The target is a DUF3908 family protein from an unclassified Paenibacillus.

Target sequence: MHNYKEFKKNFSQPVFGQYWKMFSAIQNNINDDEVRAFYPKNFFNDSKEKEFYALTDKNIFLFKESDAVVTISYFKEVRVEKLQLTRPYNRSEELQLEIKLCSGDKFIFDSMKDSNDDWAYHYVEYIEEIYKLLK

Starting nanobody, numbered sequentially along the chain: QVQLVESGGGLVQAGGSLRLSCAASGFTSSSNLNYWYRQAPGKEREWVAAILFGEDNTRYADSVKGRFTISRDNAKNTVYLQMNSLKPEDTAVYYCNVLRRRRGFVFEDYWGQGTQVTVSA

Predicted starting complex, target first:
Amino acid sequence: MHNYKEFKKNFSQPVFGQYWKMFSAIQNNINDDEVRAFYPKNFFNDSKEKEFYALTDKNIFLFKESDAVVTISYFKEVRVEKLQLTRPYNRSEELQLEIKLCSGDKFIFDSMKDSNDDWAYHYVEYIEEIYKLLK
Amino acid sequence: QVQLVESGGGLVQAGGSLRLSCAASGFTSSSNLNYWYRQAPGKEREWVAAILFGEDNTRYADSVKGRFTISRDNAKNTVYLQMNSLKPEDTAVYYCNVLRRRRGFVFEDYWGQGTQVTVSA
């Protein structure tokens, strides 16, 4: 599945022009085919700053837009110390993944907090793809 | 199967109002993306308005901001475009477009057949 390519295809239209700088930053740093998992944190929440995560076989890229600046954080050849997946019983729209790298860097993906009511269930799928890639 | 049927177009004088409807059948989901586009004679189709998720996340092209309002009635599976303060340059065929989410970031793209809006001076 070419998840990032599909995201770009559907969300690069004029209505999403505010993200053109984010897409350009990703394209300048990663070939589309190298992206194994993609997580657009806060994309569907207008009150929060956007953080796009692109995961390759060995690396994590974080693209963050704040105050008309795109910040690129490149975590090269990551080694995972801990993966913690939390799935509440009987709440299919809720999933949290904590990733702790040997470097001490930590990431938390939370389907409810990172999306909205309409999209939380779909963010479960995105989190599961990241978990599969890293485990 | 999915069908989108636009209605509510017609002839109106400048300054007037129209309300377009796009009735969908064959699916219901709040995670769809809902758009209105328009195409004037001899021009490319252009985006007009969107609902990205729920009623609260609406977006508009600069040319229609403050005059047009997109809304959605989930119980009726219908998307509306309220067009106020119409201008001759708003004359176009208006199309509703639905991106139905499948899995991951894959969407199915559905279009209505269009409804004509004509604004006379």
């Amino acid at each position: 599945m070419h998840n990032y390519k599909e995201f770009k295809k559907n969300f690069s239209q004029p209505v999403f022009g505010q993200y053109w700088k984010m897409f350009s930053a990703i394209q300048n740093n990663i070939n589309d085919d190298e992206v194994r998992a993609f997580y657009p944190k806060n994309f569907f929440n207008d009150s929060k700053e956007k953080e796009f995560y692109a995961l390759t076989d060995k690396n994590i890229f974080l693209f963050k837009e704040s105050d008309a600046v795109v910040t690129i954080s490149y975590f090269k050849e990551v080694r995972v110390e801990k993966l913690q997946l939390t799935r509440p019983y009987n709440r299919s729209e809720e999933l949290q993944l904590e990733i702790k790298l040997c470097s001490g860097d930590k990431f938390i993906f939370d389907s409810m907090k990172d999306s909205n009511d309409d999209w939380a269930y779909h963010y479960v799928e995105y989190i599961e793809e990241i978990y599969k890639l890293l485990k | 199967q999915v069908q989108l049927v636009e209605s509510g177009g017609g002839l109106v004088q400048a300054g007037g109002s129209l309300r377009l409807s796009c009735a969908a059948s064959g699916f219901t989901s709040s995670s769809n993306l809902n758009y209105w586009y328009r195409q004037a004679p001899g021009k490319e189709r252009e985006w007009v308005a969107a609902i990205l998720f729920g009623e609260d996340n609406t977006r508009y092209a600069d040319s229609v901001k403050g005059r047009f309002t997109i809304s959605r009635d989930n119980a009726k599976n219908t998307v509306y475009l309220q067009m106020n303060s119409l201008k001759p340059e708003d004359t176009a065929v208006y199309y509703c477009n639905v991106l139905r989410r499948r899995r991951g970031f894959v969407f199915e793209d559905y279009w209505g057949q269009g409804t004509q809006v004509t604004v006379s001076a």

All structures here, and all verdicts on whether binding rises, falls or holds, are computed rather than measured.

## Variant 1

Problem: Binder Ser31 hydrogen-bonds to target His122, and Phe53 rests against target Phe44, Asp118 and Trp119. Binder Arg101 meets target Trp119 and His122 and forms a salt bridge with Glu125. Is the S31V/F53L/R101K variant predicted to lose affinity?

Solution: Yes, predicted affinity is lost, so the starting design remains the parent, the one to build on. No reliable bound structure emerges. Valine lacks serine's hydroxyl and lysine lacks arginine's flat end group, so contact with target His122 may suffer.

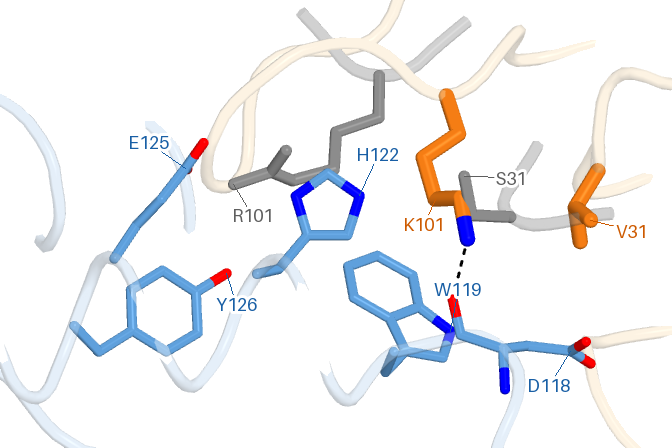
R101K and S31V near target Trp119, His122 and Glu125, with old side chains gray, new ones orange and target residues blue. The close-ups each come from a single predicted structure, whose polar contacts are dashed; only those that persist from model to model count as bonds in the text.

## Variant 2

Problem: Binder Ser31 bonds to target His122, while Leu99 and Arg103 only graze target Asn10 and Glu125, respectively. Binder Arg100 has no lasting contact. Does the modelled S31G/L99G/R100K/R103S variant hold the target more tightly?

Solution: Seemingly not; its predicted grip loosens, and the parent stays. Its placement is uncertain, and no single mutation can be blamed.

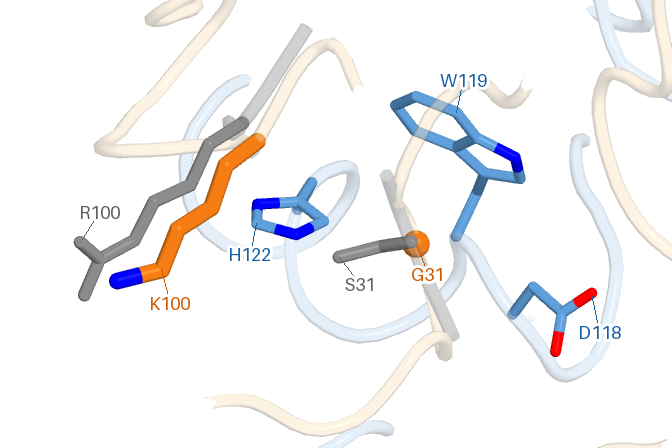
S31G and R100K, shown with target Asp118, Trp119 and His122.

## Variant 3

Problem: Binder Tyr35 and Leu52 cover target Val15 and Phe16, respectively, and binder Phe53 meets target Phe44, Asp118 and Trp119. Is Y35N/L52Q/F53V expected to bind less well than the parent?

Solution: Yes, far less well in the prediction, and it is dropped. Its contacts are unresolved, but polar amides plausibly make poor partners for the target's greasy Val15 and Phe16.

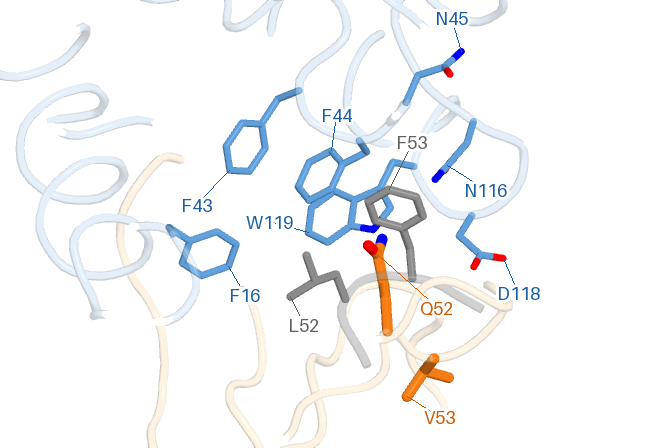
F53V and L52Q laid onto the parent's pose, near target Phe16, Phe44 and Trp119.

## Variant 4

Problem: Binder Arg59 touches target Val15 and pairs with Asp46. Binder Leu99 brushes target Asn10, and the Gly104 backbone hydrogen-bonds to target Glu125 and Tyr126. Does R59N/L99Y/G104N lose computed affinity?

Solution: Yes, computed affinity falls sharply, and the parent stands. No dependable complex is found. Asparagine cannot keep the salt bridge, and it may also disfavor a loop shape that glycine allows.

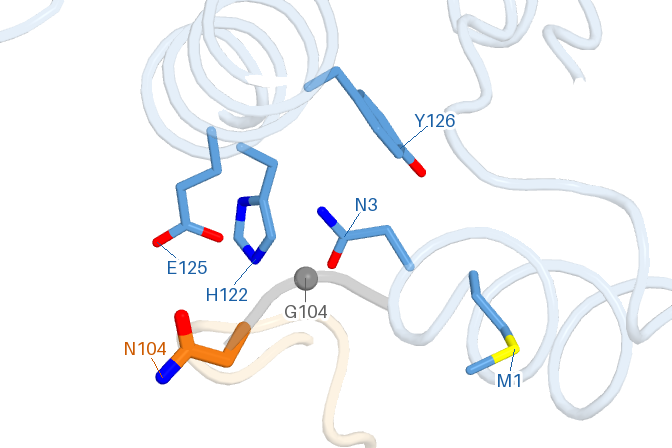
G104N with target Asn3, Glu125 and Tyr126.

## Variant 5

Problem: Binder Ser30 just reaches target Asp118, Tyr35 leans on target Val15, and Arg101 engages target Trp119, His122 and Glu125. Is S30R/Y35H/R101Y predicted to hold on more tightly?

Solution: Seemingly not; its predicted grip stays similar, so the parent is kept. Arg30 gains a salt bridge with target Asp118, and Tyr101 lies against target Trp119 and His122 while hydrogen-bonding to Tyr126. However, His35 hardly reaches target Val15, and the binder loses its Arg59 salt bridge and Gly104 hydrogen bonds. Gains and losses may cancel.

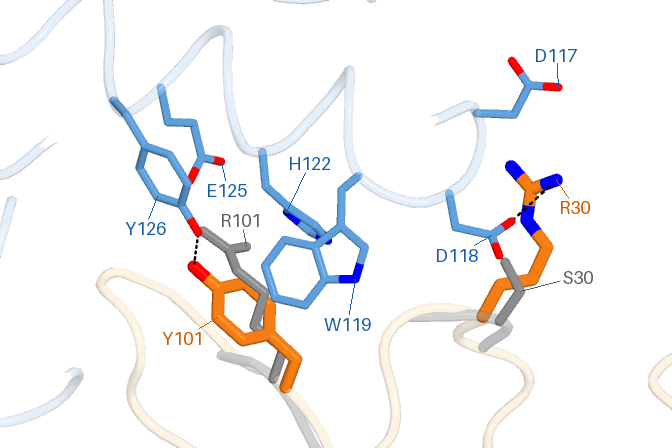
R101Y and S30R with target Asp118, Trp119, His122 and Tyr126.

## Variant 6

Problem: Binder Ser31 bonds to target His122, while Asn57 and Arg103 lightly touch target Asp46 and Glu125, respectively. Does the modelled S31G/N57D/R103S variant bind less well than the parent?

Solution: Yes, it is predicted to bind less well and is set aside. Its position is unclear, but adding a negative charge and removing a positive one near acidic target residues could be unfavorable.

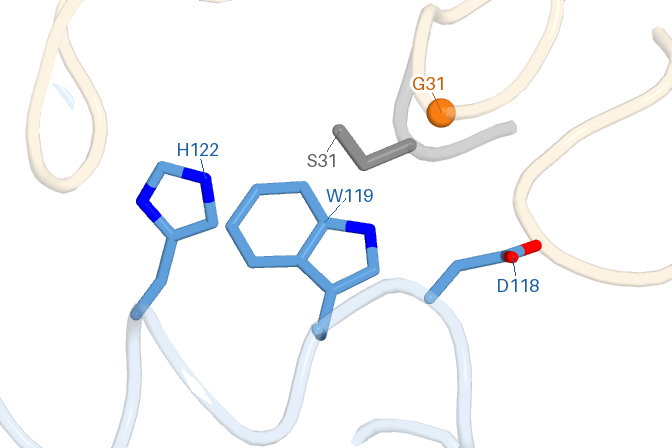
S31G beside target Asp118, Trp119 and His122.

## Variant 7

Problem: Binder Glu55 in CDR2 has no stable contact. In CDR3, Arg101 meets target Trp119, His122 and Glu125, and Val106 rests on target Glu6. Is E55P/R101Y/V106S expected to lose affinity?

Solution: No, it gains predicted affinity and becomes the parent. Tyr101 again meets target Trp119 and His122 and bonds to Tyr126, while Ser106 skims target Glu6 and Asn10. Binder Ser30 and Ser31 gain contacts with target Asp118, and Phe53 with target Phe11, although the binder's Arg59 bridge and Gly104 bonds go. Since variant 5 also carries R101Y, the accompanying mutations probably matter; proline, for example, may stiffen CDR2.

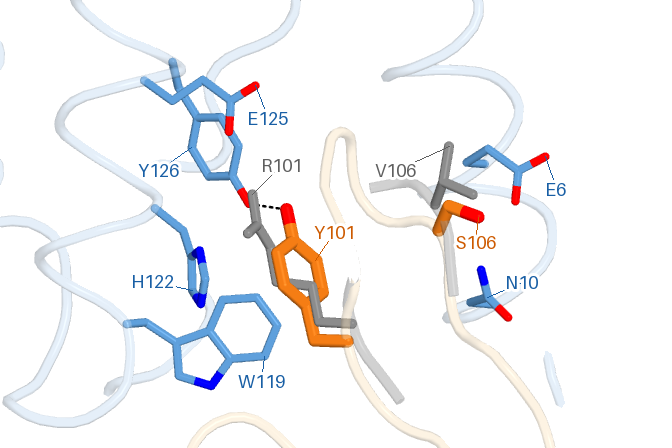
R101Y and V106S with target Glu6, Asn10, Trp119, His122 and Tyr126.

## Variant 8

Problem: Binder Tyr101 hydrogen-bonds to target Tyr126, Arg103 now lies against target Glu125, and Ser106 skims target Glu6 and Asn10. Does Y101F/R103A/S106M have a tighter computed hold?

Solution: Seemingly not; its computed grip loosens greatly, and the parent stays. No clear binding mode appears. Phenylalanine keeps the ring but lacks the hydroxyl, so a lost hydrogen bond may contribute, as may the removal of binder Arg103.

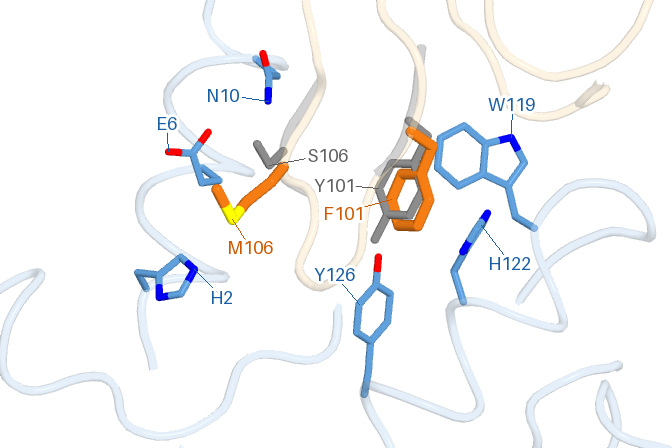
Y101F and S106M with target Glu6, Asn10, Trp119 and Tyr126.

## Variant 9

Problem: Binder Leu33 grazes target Phe11 and Phe16. In CDR3, Phe105 nestles among target Asn3, Glu6, Phe7, Pro40, Phe44 and Tyr126, and Phe107 covers target Asn10, Phe11 and Trp119. Is L33S/F105Y/F107L predicted to bind less well than the parent?

Solution: Yes, predicted binding is far weaker, and it is discarded. With no trustworthy structure, one guess is that the pocket around binder position 105 resists a hydroxyl, while leucine at 107 covers less aromatic surface.

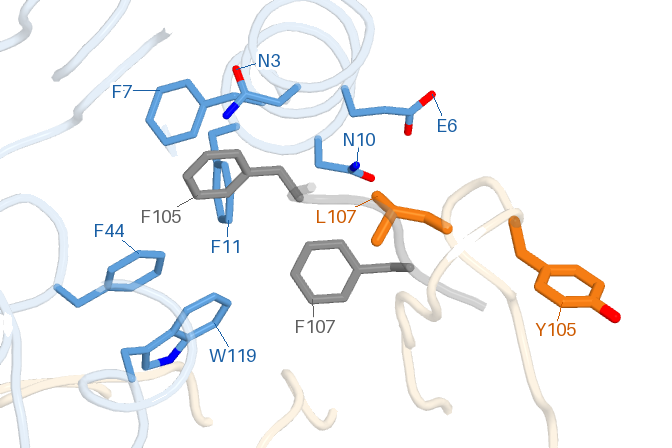
F105Y and F107L laid onto the parent's pose, near target Phe7, Asn10, Phe11 and Trp119.

## Variant 10

Problem: Binder Ser31 now hydrogen-bonds to target Asp118 and His122, Asn57 to target Asp46, and Tyr101 to target Tyr126. Does S31G/N57D/Y101R lose modelled affinity?

Solution: Yes, much of the modelled affinity is lost, and the parent remains. The contacts cannot be assigned, but Asp57 may repel target Asp46, and restoring arginine gives up the tyrosine's ring and hydroxyl.

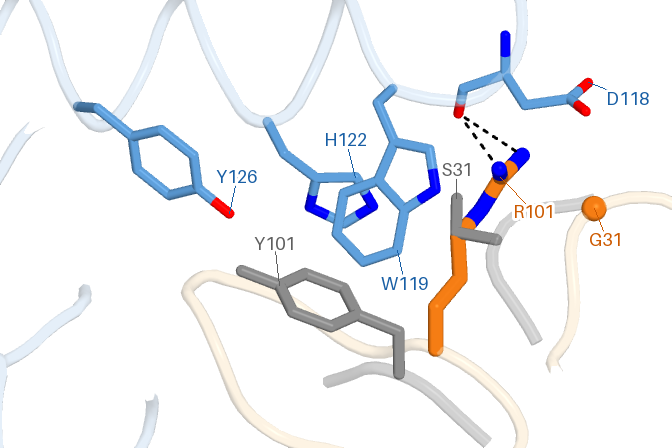
Y101R and S31G with target Asp118, Trp119, His122 and Tyr126.

## Variant 11

Problem: Binder Ser30 hydrogen-bonds to target Asp118, and the binder's Tyr101 and Phe107 both press on target Trp119. Is S30R/Y101I/F107Y expected to hold on more tightly?

Solution: Seemingly not; its predicted grip is far looser, and it is not kept. Its placement is unsettled. Since variant 5 tolerates S30R, suspicion falls more on losing one ring and making the other more polar.

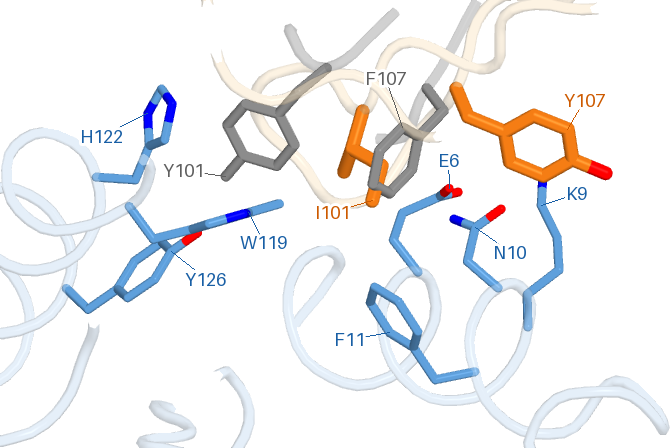
Y101I and F107Y laid onto the parent's pose, near target Phe11, Trp119 and His122.

## Variant 12

Problem: Binder Ser31 sits against target Asp118, Trp119 and His122, Asn57 bonds to target Asp46, and Tyr101 spans target Trp119, His122 and Tyr126. Does the modelled S31K/N57Y/Y101S variant bind less well than the parent?

Solution: Yes, less well by prediction, so the parent stays. No convincing complex emerges. Lysine may crowd a close contact, while serine is probably too small to replace tyrosine.

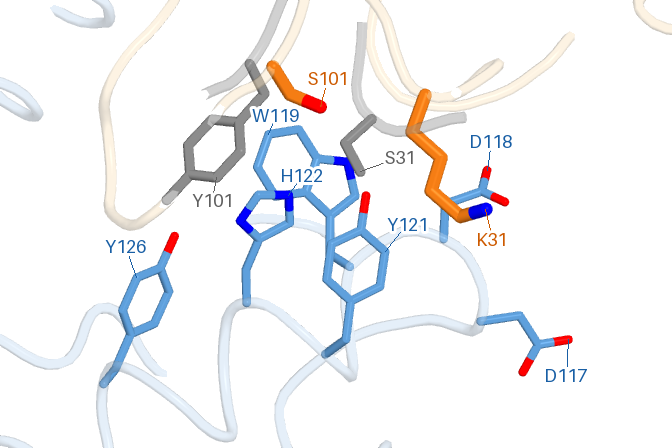
S31K and Y101S with target Asp118, Trp119, His122 and Tyr126.

## Variant 13

Problem: Binder Ser31 bonds to target Asp118 and His122. Binder Phe53 lies among target Phe11, Phe16, Phe43 and Phe44, its backbone bonding to Asn116. Binder Leu99 and Arg100 lack lasting contacts. Is S31G/F53G/L99G/R100K predicted to lose affinity?

Solution: No, it gains predicted affinity and becomes the parent. Gly31 bonds to target His122 through its backbone, and Gly53 only brushes the target. Binder Leu52 and Phe105 gain contacts with target Trp119, and Arg59 regains its bridge to target Asp46, though binder Ser30 and Asn57 lose hydrogen bonds.

Removing bulk may let the loops settle differently. Three of these mutations also occur in variant 2, suggesting that R103S or the different parent matters there, or that F53G compensates here.

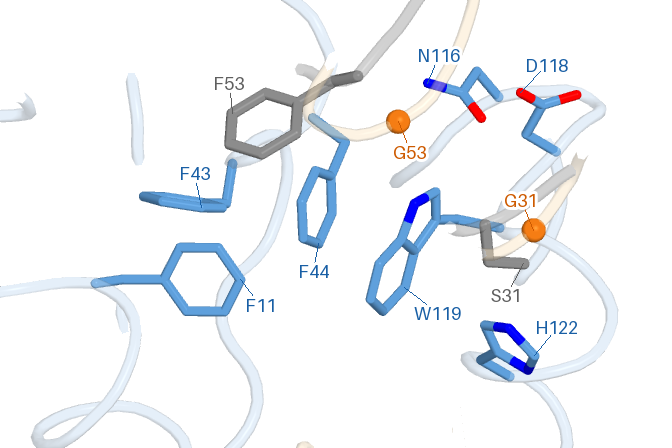
F53G and S31G with target Phe44, Asn116, Asp118, Trp119 and His122.

## Variant 14

Problem: Binder Ser29 and Asn34 in CDR1, and Arg102 in CDR3, make no persistent contact with the target. Does S29L/N34Q/R102L have a tighter predicted hold?

Solution: Seemingly yes; predicted binding improves, and this becomes the parent. The new residues make no persistent contact either. Elsewhere, binder Ser30 regains its bond to target Asp118, Leu33 shifts from target Phe11 to Phe16, and Leu52 reaches target Val15, while binder Leu52 and Phe105 release target Trp119. Direct contacts do not explain the gain, which may come from loop shape.

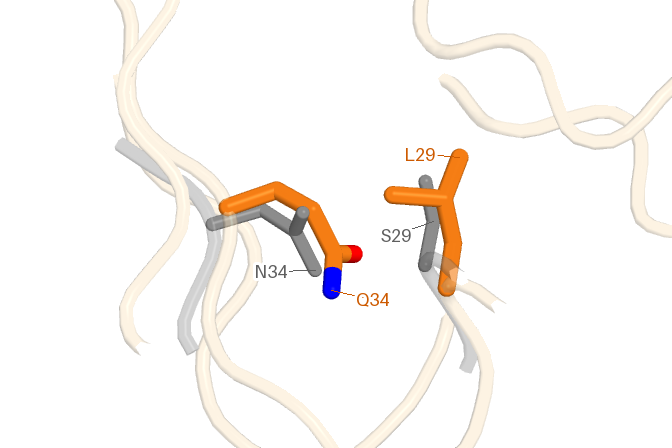
S29L and N34Q, with no target residue near enough to draw.

## Variant 15

Problem: Binder Leu33 touches target Phe16, and Tyr101 bonds to target Glu125 and Tyr126. Binder Phe105 fills a pocket including target Phe7, Phe38 and Pro40, and Phe107 covers target Asn10, Phe11 and Trp119. Is L33Y/Y101I/F105S/F107Y expected to bind less well than the parent?

Solution: Yes, far less well in the prediction, and the parent is retained. No reliable arrangement is found, but removing two CDR3 rings probably strips away much of the hydrophobic contact.

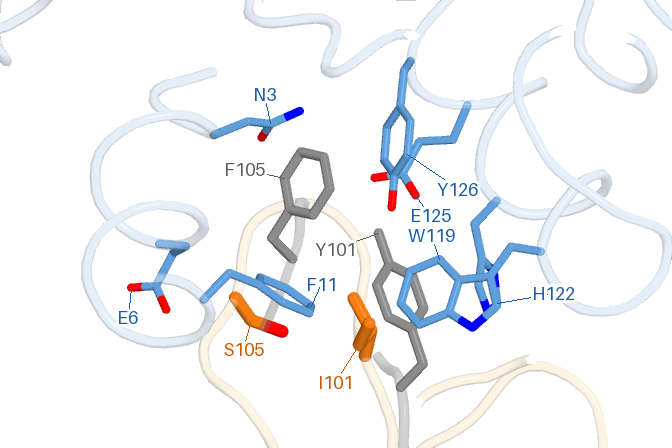
F105S and Y101I laid onto the parent's pose, near target Phe11, Trp119, His122 and Tyr126.

## Variant 16

Problem: The binder's Gly31 backbone bonds to target Asp118 and His122. Binder Leu33 and Leu52 share target Phe16, and Phe107 covers target Asn10, Phe11 and Trp119. Does G31Y/L33S/L52F/F107M lose computed affinity?

Solution: Yes, computed affinity drops steeply, and the parent stays. The bound geometry is uncertain. Rings at binder positions 31 and 52 may crowd the interface, while serine and methionine may cover the target's aromatic residues less well.

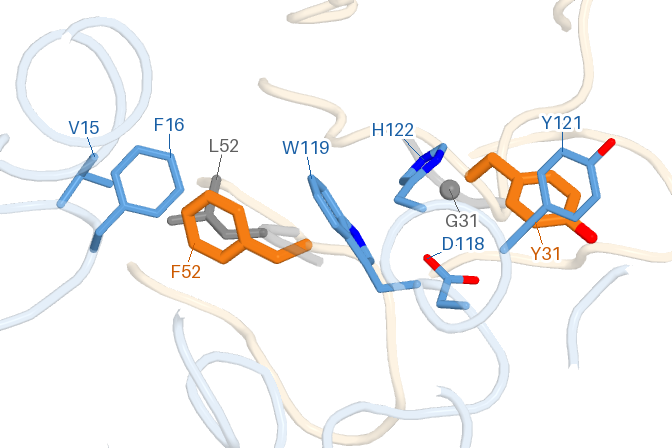
G31Y and L52F laid onto the parent's pose, near target Val15, Phe16, Asp118 and His122.

## What the predictions favor

Variant 14 is the best design overall, predicted to bind far better than the start. It also carries the mutations of variants 7 and 13.

Final sequence: QVQLVESGGGLVQAGGSLRLSCAASGFTLSGNLQYWYRQAPGKEREWVAAILGGPDNTRYADSVKGRFTISRDNAKNTVYLQMNSLKPEDTAVYYCNVGKYLRGFSFEDYWGQGTQVTVSA

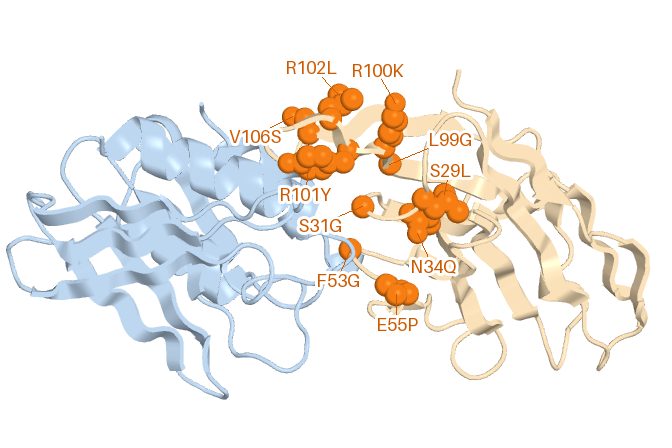
The whole final complex, with the target pale blue, the binder pale orange and side chains that differ from the start as orange spheres.

Every variant changes several residues, so preferences at single positions are inferences. The predictions favor an aromatic CDR3. Binder Tyr101 offers a ring to target Trp119 and His122 and hydrogen bonds to Glu125 and Tyr126. Binder Phe105 fills the pocket around target Phe7, Phe11, Phe38, Pro40 and Tyr126, and binder Phe107 covers target Asn10, Phe11 and Trp119.

Target Val15 and Phe16 appear to want hydrophobic partners, supplied by binder Leu33, Trp47 and Leu52, with Arg59 alongside. Small residues suit the polar contacts: binder Gly31, Gly53 and Gly104 offer backbone hydrogen bonds, while Ser30 and Ser106 bond to target Asp118 and Glu6, respectively. Binder framework Arg72 adds a salt bridge to target Asp118.

The predictions argue against replacing the three CDR3 rings, even with close relatives. They also discourage, in the binder, bulk at 31, polar residues at 33 or 52, an acid at 57 and the loss of Arg103.